The target was a DUF4367 domain-containing protein from Bacillaceae.

Target sequence: MVSYLIAKPSYIPNGYKQVNESFYLAEKDMGEDPTVELEYSNGEASFSTSQQGIAQTNDLEYLWRNFEESESYSLHGFEFVYVKSEKMNATGMRVAVPEKGYKITLIADKLSKEEMEKVLLSMVEK

Starting nanobody (VHH) binder, numbered sequentially along the chain: QVQLVESGGGLVQAEGSLRLSCLVSGDTIGSYSWGWYRQAPGKQREFVARIDSQDDTDYADSVRGRFTISKDNSKKTLYLQMGSLQPEDTAVYYCRLFFFFFYWGQGTQVTVSS

The predicted pose of the binder on its target:
């Protein structure tokens, strides 16, 4: 059973356009909410977002645990985690919205922390 | 860009076995987290199996004990050994690379006849 609305960013960093969208069930047995993935690119750099149920455990958690540096903080009343990996040359950011039952993970190669915050806030501040 | 090509699908009788392969090509960096998903007609694409760079695995309950995921890093190939196949396993099977960005293959059809 789908329990939350699909979040799309209303703020998109300059030059980026949506280049992909996909849906899949992380758990097959029940009416679990699908994971929603969006990908944006400016031709040279990219970022993706993955909206998933707050309690969902899947392949994204494997990727997430491979980021070496982590920082947790509050912004605009939401709990954020910012992660970095020099090995992967990438950054990640996650925001949880437990009252609506979902979390969103953003992975990027060239976005600043502030740009990632703006994208995620534009998805969850509804 | 990364490309993923699945192969090994086909028509098989119930209780039969198949082995799917997924070849990764293109420029990749870092560790791989690999997975198989499937989509039956009229259904959403669903998780089947995952293996990470440390060889930890996980499976959907419906396939646990019947399917085995594995990989060969030197060949850049992901495998799914499917045993005790049932008609409910009929679907297009997709491999997936969880890395920097989300990559999907084109899919390979598995049809299990009763």
């Amino acid at each position: 059973m789908v329990s939350y609305l699909i979040a799309k960013p209303s703020y998109i960093p300059n030059g980026y356009k949506q280049v992909n969208e996909s849906f899949y069930l992380a758990e097959k047995d029940m009416g679990e909410d699908p994971t929603v993935e969006l990908e944006y690119s400016n031709g040279e750099a990219s970022f993706s977002t993955s909206q998933q149920g707050i309690a969902q455990t899947n392949d994204l958690e494997y990727l997430w645990r491979n980021f070496e540096e982590s920082e947790s903080y509050s912004l605009h009343g939401f709990e954020f985690v910012y992660v970095k990996s020099e090995k992967m040359n990438a950054t990640g950011m996650r925001v949880a919205v437990p009252e609506k039952g979902y979390k969103i993970t953003l992975i990027a190669d060239k976005l600043s922390k502030e740009e990632m915050e703006k994208v995620l806030l534009s998805m969850v501040e509804k | 860009q990364v490309q993923l090509v699945e192969s090994g699908g086909g028509l098989v009788q119930a209780e039969g076995s198949l082995r799917l392969s997924c070849l990764v090509s293109g420029d990749t960096i870092g560790s791989y987290s690999w997975g198989w998903y499937r989509q039956a007609p009229g259904k959403q694409r669903e998780f089947v199996a995952r293996i990470d760079s440390q060889d930890d695995t996980d499976y959907a309950d419906s396939v646990r004990g019947r399917f085995t995921i594995s990989k060969d890093n030197s060949k850049k190939t992901l495998y799914l050994q499917m045993g005790s196949l049932q008609p409910e396993d009929t679907a297009v099977y997709y491999c997936r690379l969880f890395f920097f960005f989300f990559y999907w293959g084109q899919g390979t059809q598995v049809t299990v006849s009763s």

All structures and outcomes described here came from computational predictions of the complex, and none was measured.

The first variant combined F100R and F102W in the binder's CDR3 and was predicted to be strongly beneficial relative to the starting design. F100 had rested against target M88 and A90. R100 stayed against M88, hydrogen-bonded to its backbone and formed a salt bridge with target D109, so this loop region appeared to suit a long side chain with a charged tip. F102 had lain on target strand residues E37, S48 and S50. The larger W102 kept those contacts, extended to T49, L60, L63 and I107, and added a hydrogen bond to E37, which an indole can donate and a phenyl ring cannot. Elsewhere, binder R50 gained a salt bridge with target E27, and binder F101 reached target I107 and A108. The gain could not be apportioned between the two mutations, and both were carried forward as the incumbent.

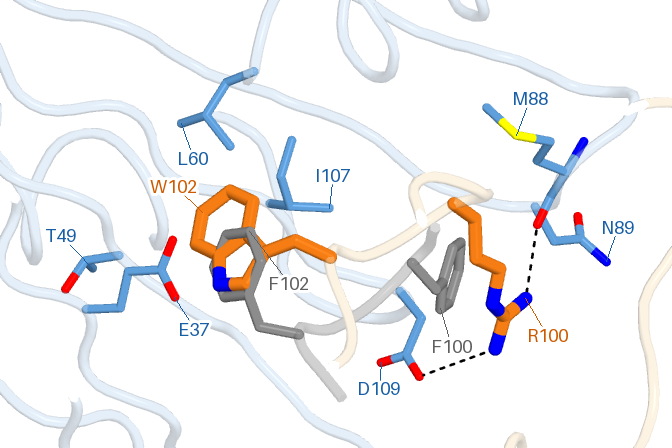
Binder mutations F100R and F102W near target E37, L60, M88, I107 and D109, with old side chains in gray, new ones in orange and target residues in blue. Here and below, any dashes link polar atoms that lie close in one sampled model; a bond that most other predictions lack is treated as absent in the text.

Pairing F98I with W102S, also in CDR3, was computed to be unfavorable. Binder F98 had covered D59, L60, Y62 and L63 on the target helix, whereas I98 touched only D59 and L63. S102 still hydrogen-bonded to target E37 but gave up all the packing of the tryptophan, and binder W104 lost its own hydrogen bond to E37. A polar contact at 102 was probably no substitute for a large ring, although the two mutations were not separated. The incumbent was retained.

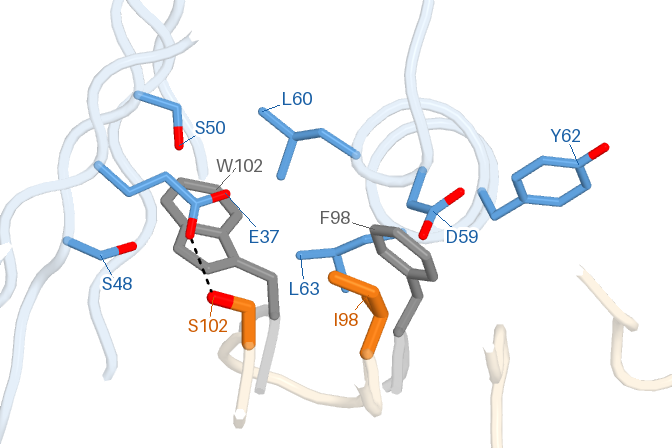
Binder F98I and W102S, with target E37, S48, S50, D59, L60, Y62 and L63.

The CDR1 mutation S33M was predicted to be deleterious. Binder S33 sat against target Y62, and methionine kept that contact while extending to D59. Binder Y32 also gained a contact with target M88, but the salt bridge from binder R100 to target D109 disappeared. A longer, nonpolar side chain beside the acidic D59 may have been a poor fit, and the mutation was dropped.

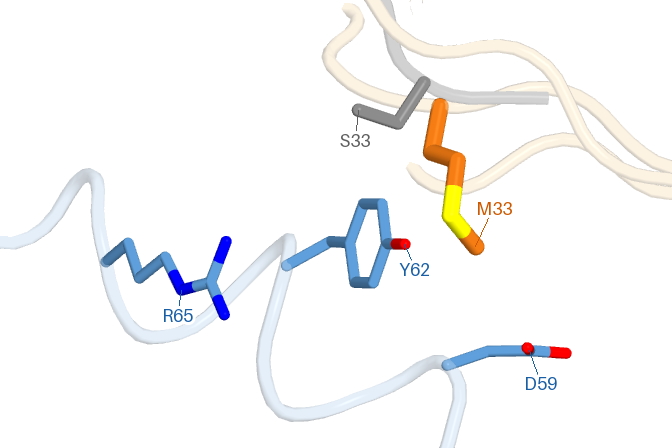
Binder S33M beside target D59, Y62 and R65.

F98V, made alone in CDR3, was computed to be favorable. Like the earlier isoleucine, valine contacted target D59 and L63 and relinquished L60 and Y62. Binder R96 now packed against D59, while the hydrogen bond from binder Y37 to D59 was lost. These exchanges did not clearly account for the improvement, though a compact side chain may have let the loop settle more easily against the helix. The result also suggested that W102S, more than the smaller residue at 98, had been the liability in the earlier pair. V98 entered the incumbent.

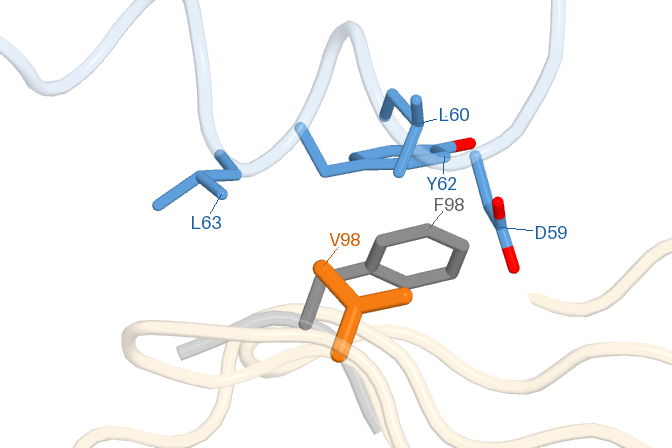
Binder F98V against target D59, L60, Y62 and L63.

In CDR2, D52L was predicted to be strongly deleterious. Binder D52 had packed against target Y62, but the leucine variant could not be placed reliably on the target, leaving no new contacts to interpret. The aspartate may have helped to organize the binder's own loop, a role that its modest contact with the target would not reveal. D52 was kept.

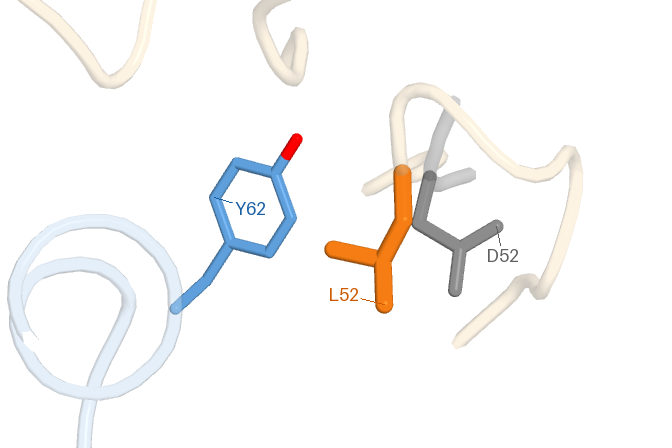
Binder D52L next to target Y62.

S33M was then introduced into the V98-containing incumbent, where it was computed to be unfavorable. Methionine again added target D59 to the existing Y62 contact, and binder Y37 recovered its hydrogen bond to D59. The R100 salt bridge was not lost this time, so its disruption could not explain both results. The contacts offered no clear cause, but the agreement between backgrounds pointed to a preference for serine over methionine here, and S33 stayed.

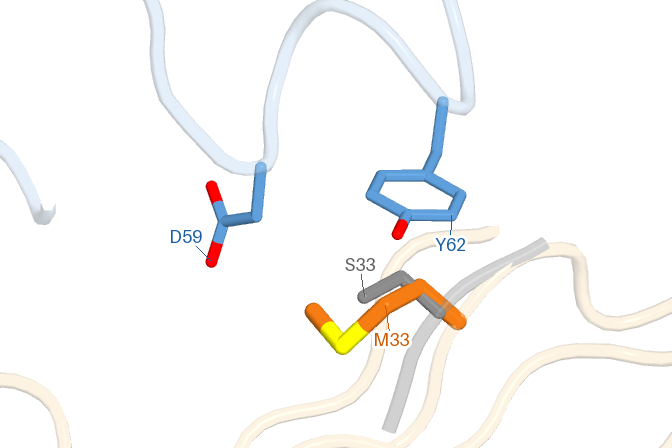
Binder S33M in the V98 background, with target D59 and Y62.

A variant carrying S33E and W102R was predicted to be strongly deleterious. Binder E33 remained against target Y62 but brought a negative charge close to target D59. R102 formed a salt bridge with target E37, hydrogen-bonded to S48 and S50 and kept contact with L60, yet it no longer packed on the stretch from S48 to S50 or on I107. Binder R96 also lost its packing against D59. Charge repulsion, loss of the broad indole surface, or both could have outweighed the new polar bonds. Neither mutation was adopted.

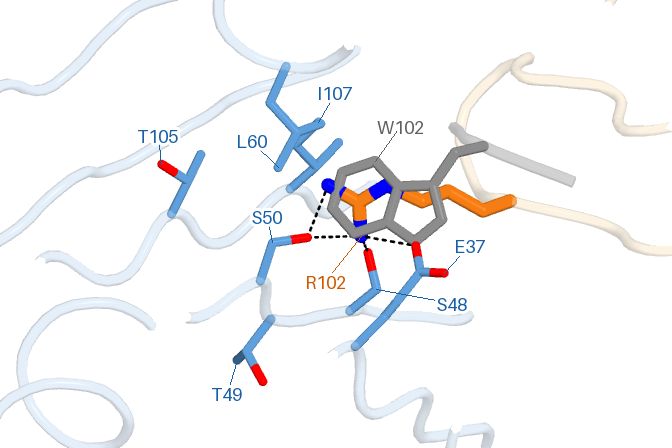
Binder W102R among target E37, S48, T49, S50, L60 and I107.

The CDR3 mutation F101P was computed to be strongly unfavorable. Binder F101 had lain across target S46, I107, A108 and D109, and with proline the prediction gave no dependable arrangement of the complex. Proline both removes the aromatic ring and constrains the backbone, and either effect might have unseated the loop. The incumbent was unchanged.

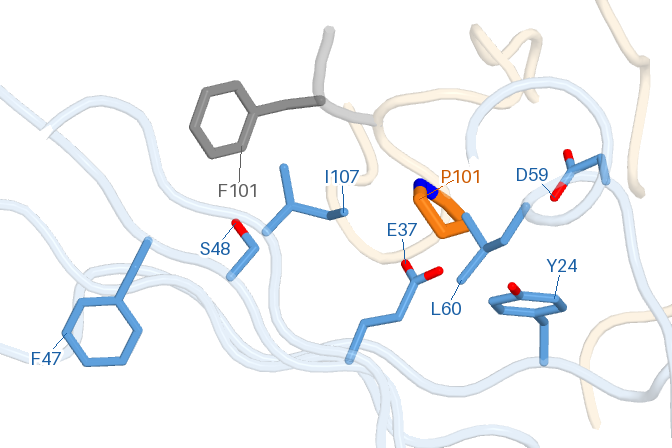
Binder F101P superimposed on the incumbent's pose, with target Y24, E37, F47, S48, D59, L60 and I107.

Together, the CDR2 mutations R50H and D52S were predicted to be strongly deleterious. Binder R50 had formed a salt bridge with target E27 and had both hydrogen-bonded to and packed against target Y62, which binder D52 also touched. The variant's position on the target was too uncertain to assign contacts. Histidine, being shorter and mostly uncharged, would be unlikely to span E27 and Y62 as arginine did. However, D52 had already appeared sensitive to replacement, so either mutation could have been responsible, and both were discarded.

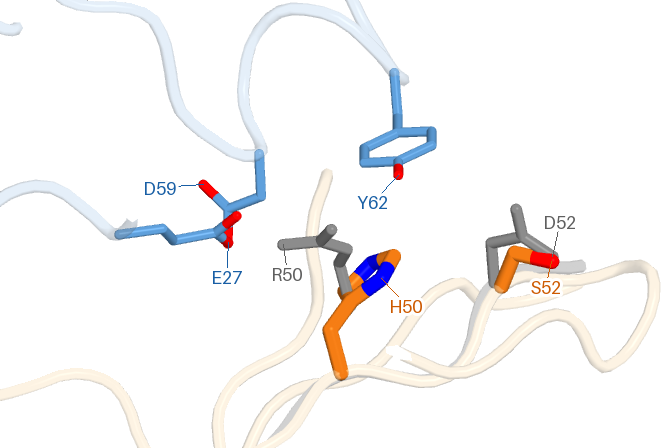
Binder R50H and D52S superimposed on the incumbent's pose, with target E27, D59 and Y62.

For F99Q in CDR3, the predicted effect was beneficial. Both phenylalanine and glutamine only grazed target L63, so direct contacts did not explain the gain. A polar residue may simply have suited a position that the target left largely uncovered, or it may have influenced the shape of the loop. Q99 was carried forward in the new incumbent.

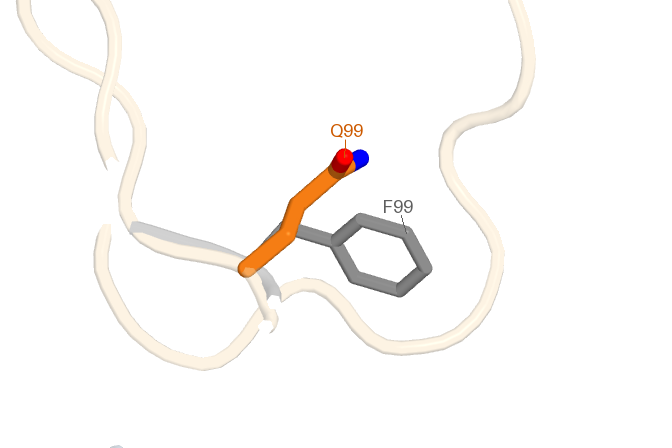
Binder F99Q, with no target residue near enough to be drawn.

The adjacent mutations R100F and F101L were computed to be unfavorable. Binder R100 had hydrogen-bonded to the backbone of target M88 and N89 and paired with D109. F100 could make none of these bonds and instead packed on target S46, A90, I107, A108 and D109, much of it surface previously covered by binder F101. L101 was left touching target E39 and S46. Binder W102 gained contacts with target N20, E21 and S22 but lost its hydrogen bond to E37 and its packing on S48, while binder V98 lost target L63. CDR3 thus seemed to have rearranged, trading specific polar bonds for less useful packing. The incumbent stood.

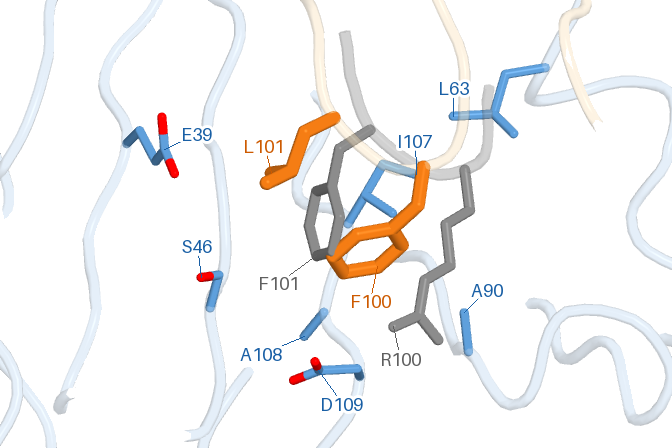
Binder R100F and F101L, with target E39, S46, A90, I107, A108 and D109.

Two chemically conservative CDR3 mutations, R96K and W102Y, were jointly predicted to be strongly deleterious. Binder K96 preserved the arginine's hydrogen bond to target Y24 and its salt bridges with E37 and D59, although it no longer packed against D59. Y102 kept target E37, S48 and L60 but lost T49, S50, I107 and the hydrogen bond to E37. Binder R50 also lost its hydrogen bond to target Y62, and binder F101 its contact with S48. New framework hydrogen bonds, from binder Y37 to target D59 and between the backbones of binder F47 and target L25, evidently did not compensate. The larger contact loss lay at 102, but neither mutation was isolated, and neither was kept.

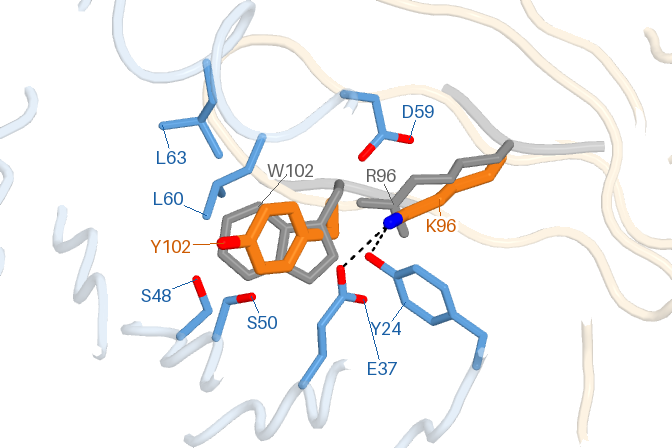
Binder R96K and W102Y, with target Y24, E37, S48, S50, D59 and L60.

Restoring the starting residues through R100F and W102F was computed to be strongly unfavorable. The resulting complex could not be modelled with confidence. Phenylalanines could supply neither the bonds from binder R100 to target M88, N89 and D109 nor the one from binder W102 to target E37. This mirrored the first variant and indicated that V98 and Q99 did not make the pair dispensable, so R100 and W102 remained.

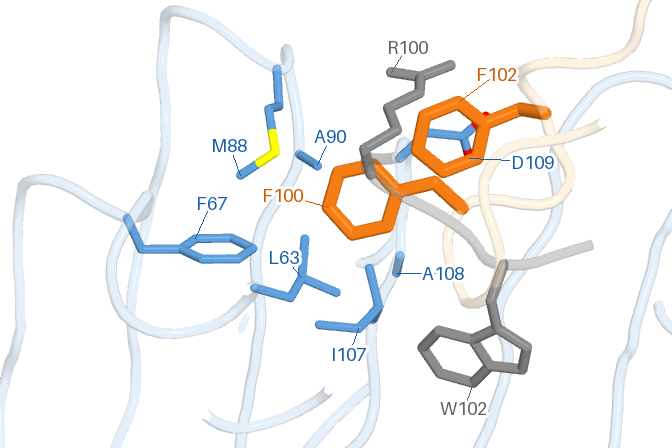
Binder R100F and W102F, with target L63, M88, A90, I107, A108 and D109.

Y32R in CDR1 combined with R96E in CDR3 was predicted to be strongly deleterious. Binder Y32 had packed against target Y62, L63, N66 and M88, and binder R96 had paired with both E37 and D59 of the target. No credible binding geometry emerged for the variant. A glutamate between those acidic residues would be expected to turn attraction into repulsion, and arginine at 32 may have fitted poorly on a largely nonpolar patch. The two effects could not be distinguished, and the variant was rejected.

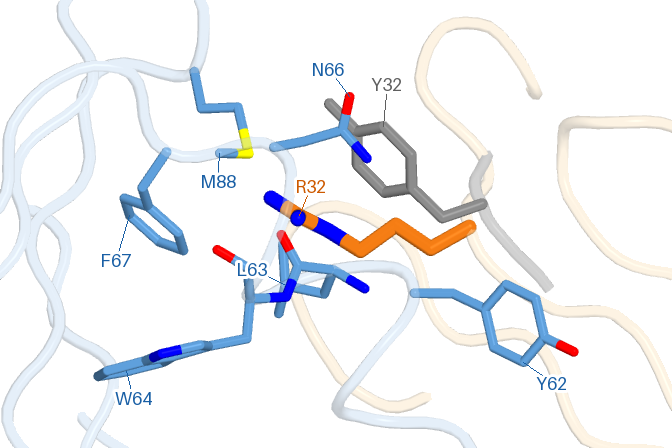
Binder Y32R superimposed on the incumbent's pose, with target Y62, L63, N66 and M88.

The combination of S33K and R100L was computed to be strongly unfavorable. The binder shifted on the target. K33 lost the serine's contact with target Y62 and only brushed D59, despite its complementary charge. L100 barely reached target L63 and retained none of the arginine's interactions with M88, N89, A90 or D109. Binder Y32, V98 and F101 lost contact with target Y62, L63 and A108, respectively. Added bulk at 33 or the missing polar anchor at 100 could have caused the shift, and the incumbent was retained.

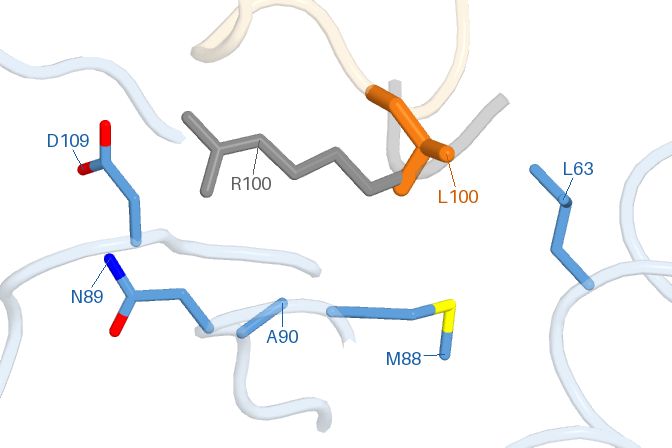
Binder R100L, with target L63, M88, N89, A90 and D109.

On its own, F101G was predicted to be strongly deleterious. Binder F101 had covered target S46, F47, S48, I107, A108 and D109, whereas glycine made only marginal contact with I107. Binder Y32 also came away from target Y62, L63 and N66. Binder F47 gained a backbone hydrogen bond to target L25 and a contact with A26, and binder R50 paired with target D59, but these gains were apparently insufficient. Since both flexible glycine and rigid proline fared poorly, the missing ring was the simplest common explanation. F101 was kept.

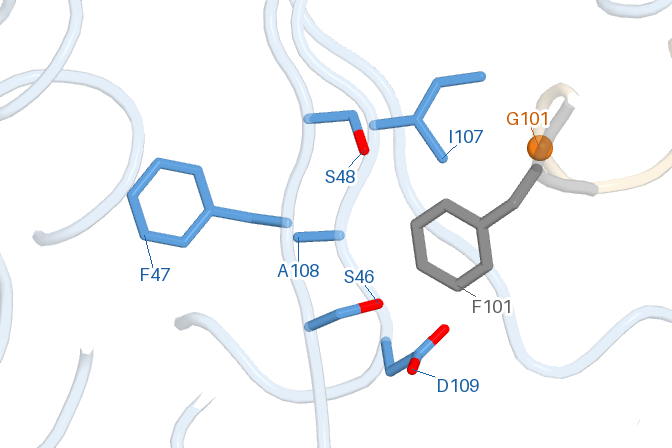
Binder F101G, with target S46, F47, S48, I107, A108 and D109.

The best design overall carried F98V, F99Q, F100R and F102W, all in CDR3. These mutations were together predicted to be strongly beneficial relative to the start, and the interface was modelled with confidence.

Final binder sequence: QVQLVESGGGLVQAEGSLRLSCLVSGDTIGSYSWGWYRQAPGKQREFVARIDSQDDTDYADSVRGRFTISKDNSKKTLYLQMGSLQPEDTAVYYCRLVQRFWYWGQGTQVTVSS

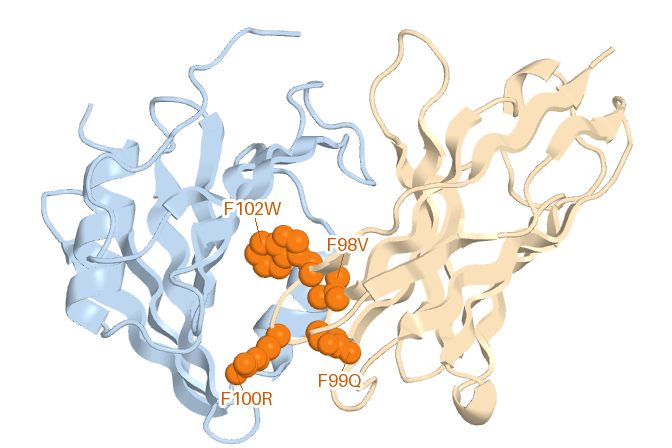
The whole final complex, with the target in pale blue, the binder in pale orange and the side chains that differ from the start as orange spheres.

Overall, the predictions favored a CDR3 that combined aromatic packing with well-placed polar bonds. Binder position 101 needed its phenylalanine over target S46 to S48 and I107 to D109. Position 102 did best with tryptophan, which spanned the target strands and L60 while hydrogen-bonding to E37. Arginine was preferred at 100, facing target D109 and the M88 and N89 backbone, and at 96, between target E37 and D59. The preferences at 96, 100 and 102 rested on paired mutations, whereas single mutations supported compact valine at 98 and polar glutamine at the barely contacting 99.

Outside CDR3, the favored design kept binder Y32, S33, R50 and D52 around target Y62, with R50 also pairing with target E27. Binder framework residues Y37, Q44, R45, F47 and W104 lay along the target segment from Y24 to E27, although they were never varied. The predictions argued against larger side chains at binder position 33, replacing D52, placing new acidic residues near target E37 or D59, removing the ring at 101, and exchanging R100 for a nonpolar residue or W102 for a smaller or charged one.